Interviewer: The target is a DUF4377 domain-containing protein from Bacteroides sp., with this sequence: MKKKLFLLTVLGLFFTGCEKALEYDDISTITVASQKLEGLIFSCGINIKDKVYAIKKNEITTWSSFGHSINGFDYQEGNEYVIRIGTKNHYDPSMGDPSWDEYHLIEVISQTPKDSDGLPENFIPSWWEEKK

The starting design is a 92-residue minibinder: SVALLEAAAEEVREIVKNDPEKQEQLDDLTEIARDILEAGEELTIAELKQEVVLRYYKKFPEELKNQTYNKKAKSVLRQLVGKLKAALKAAQ

Where do they meet?

Designer: Binder helix 3 lies against the target's S43, C44, I46 and I48. Helix 4 reaches the target's I41, D50 and S69, and helix 5 meets its H68 and the stretch from D97 to Y103. Every structure and effect here comes from computer prediction rather than measurement.

Interviewer: If the L64->I mutant were made, would it lose grip on the target?

Designer: Yes, its predicted grip loosens. Binder L64, in helix 4, rests against the target's I41, I48 and D50. With isoleucine, no reliable bound arrangement emerges. Branching next to the backbone may suit this helical position poorly, though there are no new contacts to check that against.

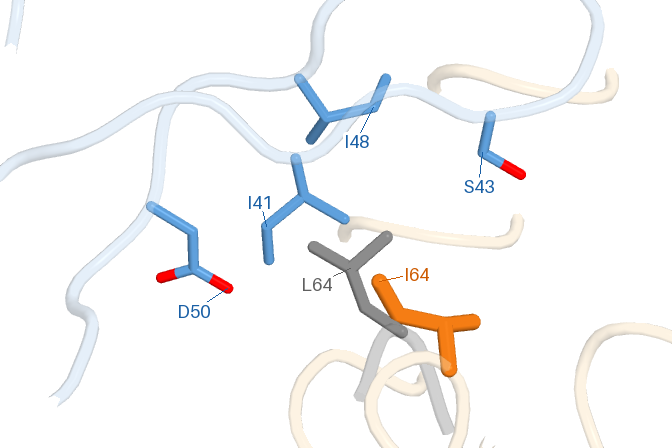
L64->I near target I41, S43, I48 and D50, with the old side chain gray, the new one orange and target residues blue. In every panel, a dashed line is a polar contact in that particular model; the text follows the consensus of the predictions, so the two can differ.

Interviewer: If the binder carried V53->A, would its binding get stronger?

Designer: Yes, it is predicted to strengthen. In helix 3, valine touches the target's C44 and I46, while alanine keeps only C44. Elsewhere, binder N70 gains a hydrogen bond to target S43, and binder K74 loses its salt bridge to target D97. A smaller side chain may let the surfaces settle together better. This mutant becomes the current lead.

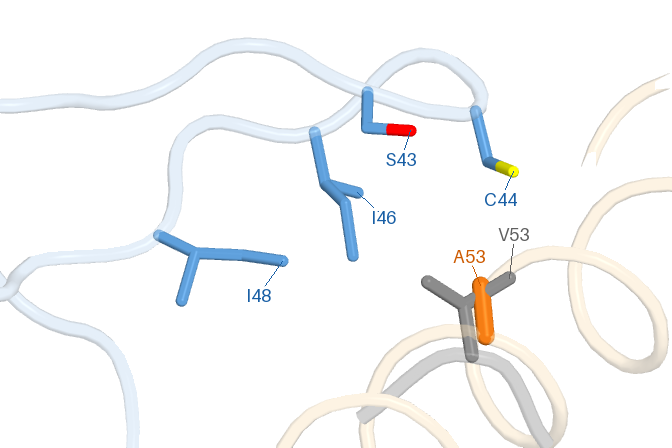
V53->A beside target S43, C44, I46 and I48.

Interviewer: Can you tell me whether L54->Y makes it a weaker binder?

Designer: Not weaker; stronger, the prediction says. Leucine at this helix 3 position only grazes target I46. Tyrosine lies against the target's I46, I48 and K131, so its broad ring probably covers nonpolar surface that leucine cannot reach. It joins A53 in the current lead.

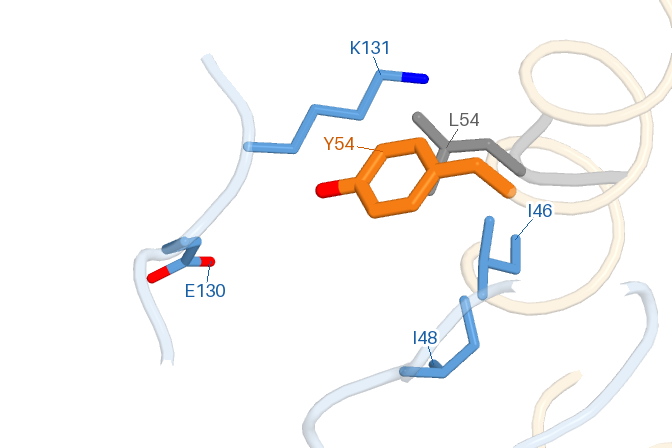
L54->Y with target I46, I48, E130 and K131.

Interviewer: Would K74->S loosen the grip?

Designer: No, the modelled grip tightens. Both residues touch target C44 from helix 5. Binder A53 now reaches target I46, while binder E51 and Y54 lose touch with target K131. The lysine has no salt bridge by this stage, so shedding a flexible, unpaired charge may help. S74 is carried forward.

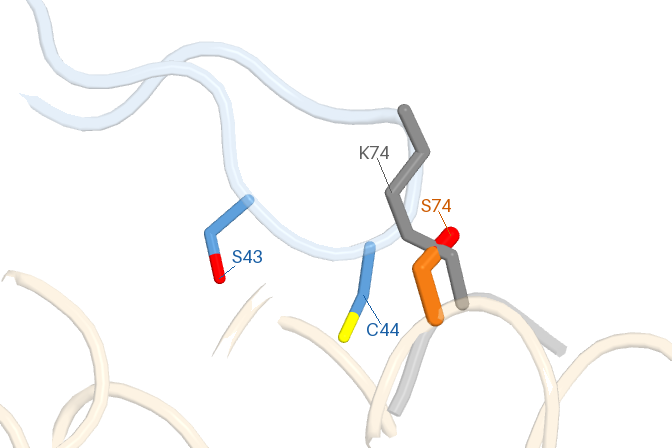
K74->S next to target S43 and C44.

Interviewer: With N70->D, would binding get stronger?

Designer: No, it is expected to weaken sharply. Binder N70, in helix 5, sits against target S43 and hydrogen-bonds to it and to the backbone of target F42. Aspartate keeps only the S43 bond. It has asparagine's shape but is charged and cannot donate a side-chain hydrogen bond, which may explain the loss.

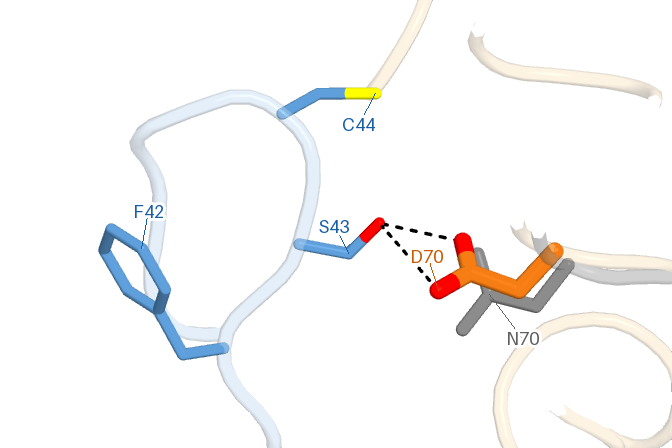
N70->D facing target F42, S43 and C44.

Interviewer: Does Q67->A make a weaker binder?

Designer: Yes, a much weaker one by prediction. Binder Q67, at the start of helix 5, leans on the target's H68 and Y103 and hydrogen-bonds to its S69. Alanine gives all that up and merely brushes the target's W100, D101 and E102. A methyl group seems too little to occupy this spot.

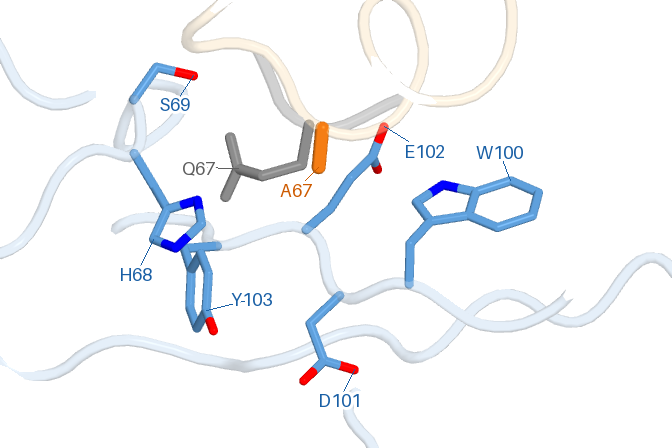
Q67->A among target H68, S69, W100, D101, E102 and Y103.

Interviewer: Would the A53->F mutant lose grip?

Designer: Yes, its computed grip loosens. Alanine touches the target's C44 and I46, whereas phenylalanine meets its S43, C44 and I48. Binder Y57 comes off target S43, and binder S74 off target C44. The ring appears to make its contacts at its neighbours' expense.

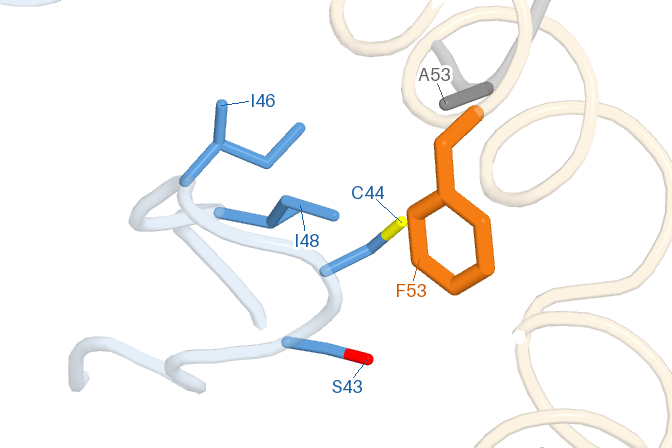
A53->F against target S43, C44, I46 and I48.

Interviewer: If the binder carried Q50->M, would it bind more strongly?

Designer: No, predicted binding falls steeply. Glutamine and methionine both rest on target I46 from helix 3. Binder S74 loses target C44 and binder Q67 picks up target W100, but these shifts do not explain so large a drop. A greasier side chain beside an isoleucine is no guarantee of improvement.

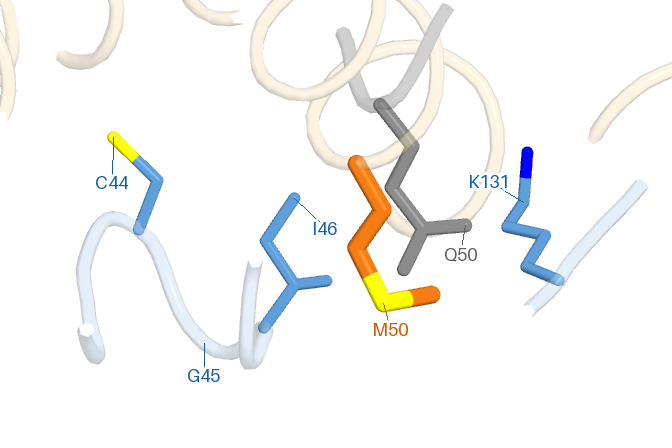
Q50->M near target C44, G45, I46 and K131.

Interviewer: And does A53->K weaken the binder?

Designer: Yes, it is predicted to be far weaker. Alanine's fit against the target's C44 and I46 gives way to a complex that cannot be placed with confidence. A long, charged side chain is probably hard to accommodate on that close, nonpolar patch.

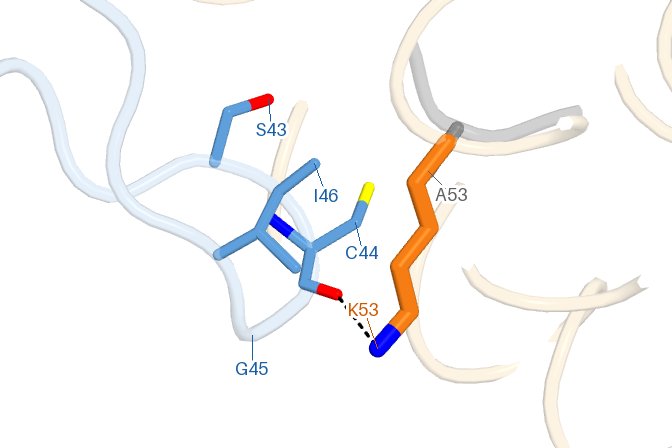
A53->K beside target S43, C44, G45 and I46.

Interviewer: Would A53->M cost it grip?

Designer: Yes, a great deal of its modelled grip. Methionine keeps target C44 but trades target I46 for S43, which binder Y57 no longer touches. Methionine is uncharged, so crowding looks like a problem here even without lysine's charge.

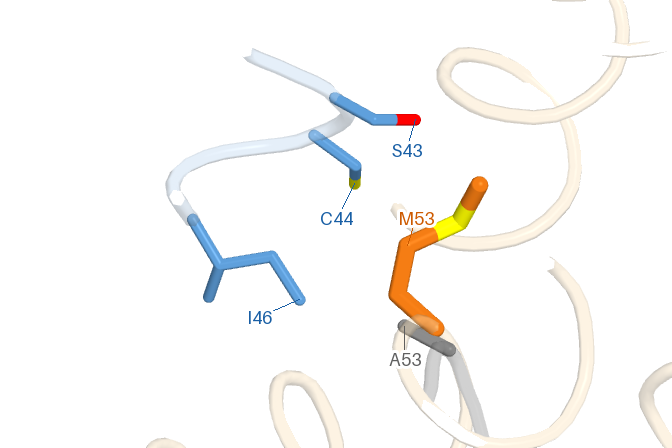
A53->M with target S43, C44 and I46.

Interviewer: Would binding strengthen with A53->I?

Designer: No, it is expected to weaken instead. Isoleucine touches the target's C44 and I46, just as alanine does. Binder N70 gains a hydrogen bond to the target's C44 backbone, but binder Q50 loses target I46. The extra bulk may nudge helix 3 out of position.

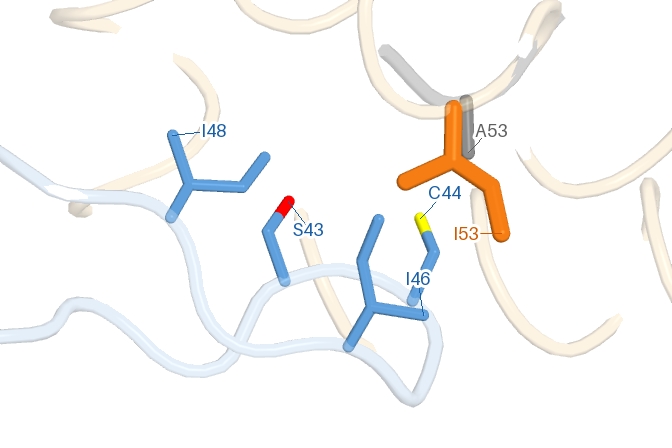
A53->I next to target S43, C44, I46 and I48.

Interviewer: I wonder whether P61->V gives a weaker binder.

Designer: Yes, far weaker in the prediction. Binder P61, in helix 4, only skims target D50, yet the valine mutant has no dependable docked structure. So faint a contact hardly explains that. Proline's rigid ring may instead shape the backbone where the helix begins.

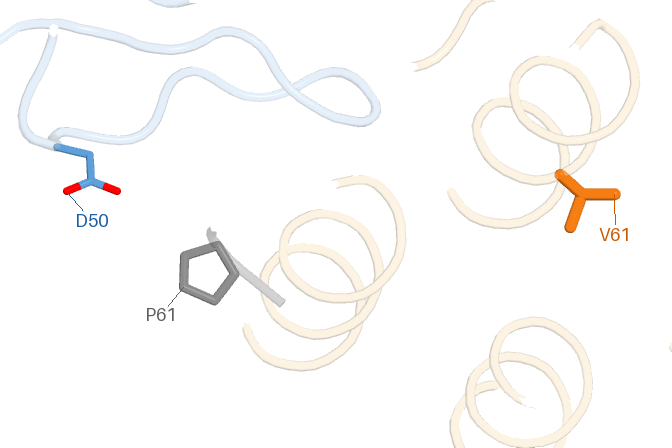
P61->V near target D50, with the mutant laid onto the earlier design's pose.

Interviewer: If the A53->L mutant were made, would its grip slip?

Designer: Yes, the predicted grip loosens severely. Where alanine nestles against the target's C44 and I46, leucine yields no trustworthy placement. Every larger residue tried here, including the original valine, does worse than alanine, which suggests limited room. Shape must count too, presumably, since the bigger phenylalanine costs less than leucine.

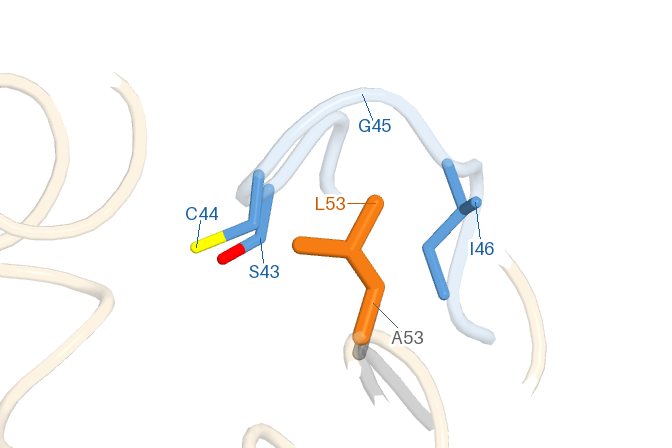
A53->L beside target S43, C44, G45 and I46.

Interviewer: If the binder carried N70->S, would it bind better?

Designer: No, computed binding is much weaker. Serine loses asparagine's hydrogen bonds to the target's F42 backbone and S43, and stays only at the fringe of S43. Taken with the aspartate mutant, this suggests the position needs both the reach and the hydrogen-bonding pattern of an amide.

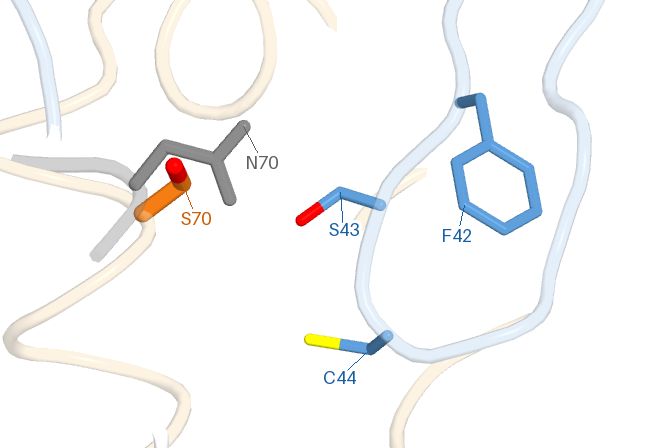
N70->S facing target F42, S43 and C44.

Interviewer: Is the binder any weaker with S74->Y?

Designer: Not weaker, just about equivalent in predicted binding. Tyrosine keeps serine's contact with target C44 and adds target G45, to no clear benefit. Since a large ring is tolerated, lysine's drawback here is unlikely to be size alone. The current lead keeps serine.

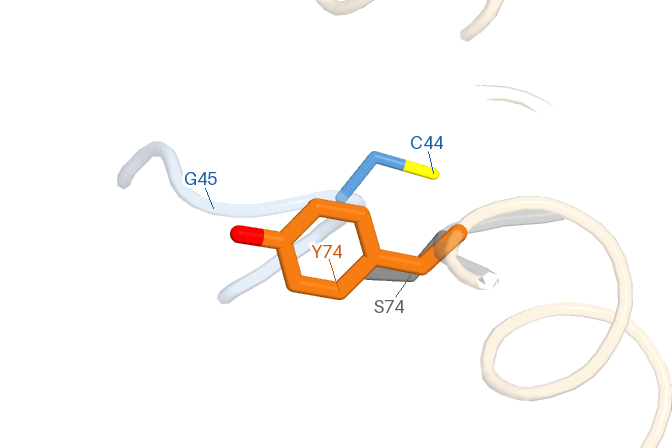
S74->Y by target C44 and G45.

Interviewer: Would Q67->P make it lose grip?

Designer: No, its grip is predicted to tighten. Proline gives up glutamine's hydrogen bonds to target S69, but stays against the target's H68 and Y103 and adds D101. Alanine loses both the bonds and the packing, so the packing looks like the more important part. Proline may also steady the first turn of helix 5. This mutant becomes the current lead.

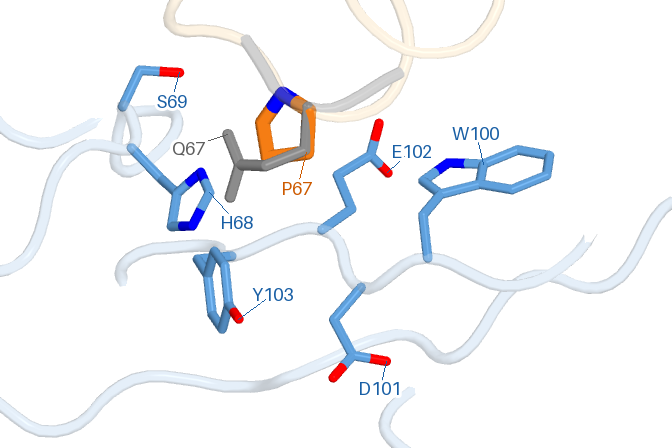
Q67->P among target H68, S69, W100, D101, E102 and Y103.

Interviewer: Would E51->A strengthen binding?

Designer: No, expected binding drops sharply. In the current lead, binder E51 forms a salt bridge from helix 3 to target K132. Alanine cannot pair with a lysine, and the mutant has no convincing bound position. That charge pairing may help anchor the helix.

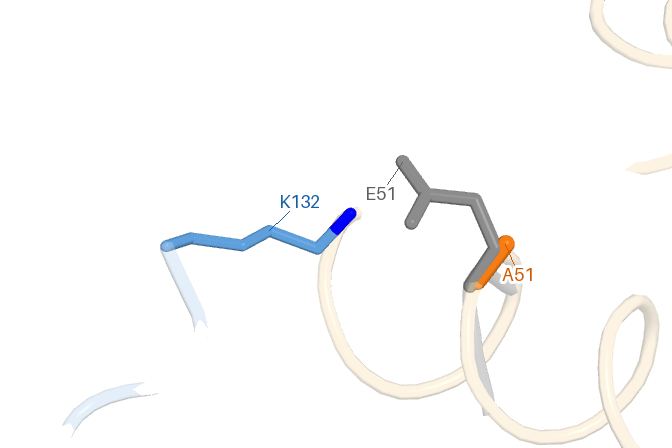
E51->A near target K132, with the mutant laid onto the earlier design's pose.

Interviewer: Which design comes out best overall?

Designer: The one carrying V53->A/L54->Y/Q67->P/K74->S. Its interface is modelled with confidence, and it is predicted to bind far better than the starting design. Its sequence is: SVALLEAAAEEVREIVKNDPEKQEQLDDLTEIARDILEAGEELTIAELKQEVAYRYYKKFPEELKNPTYNKKASSVLRQLVGKLKAALKAAQ

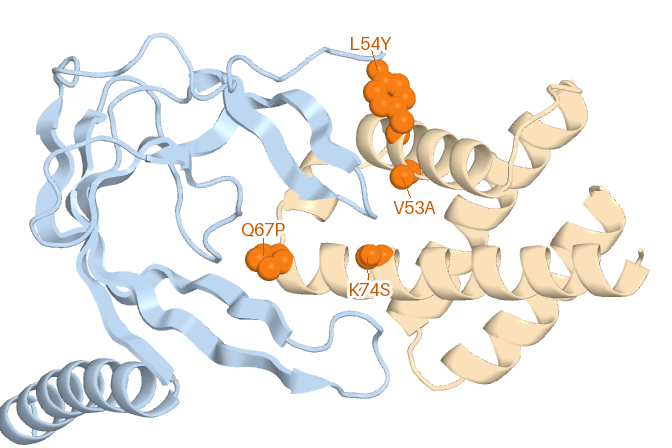
The whole final complex, with the target pale blue, the binder pale orange and the side chains that differ from the start as orange spheres.

Interviewer: So what does this target want from a binder?

Designer: On helix 3, the predictions favor a tiny side chain at binder position 53, against the target's C44 and I46. Around it they favor glutamine over methionine at 50, glutamate at 51 and tyrosine at 54, those last two meeting target K132 in the best design. On helix 5, they favor proline at 67 against the target's H68 and Y103, asparagine at 70 to hydrogen-bond with target S43, and an uncharged serine or tyrosine at 74.

Binder Y57 and K65 also engage the target's I41 and D50, while binder T68 and K71 lie on target W100, with K71 paired to target D97. No mutant tests those binder positions, so their importance is inferred from contacts alone.

The predictions argue against bulk at 53, alanine at 51 or 67, aspartate or serine at 70, and lysine at 74. They also favor keeping the binder's P61 and L64, where even modest-looking swaps are costly.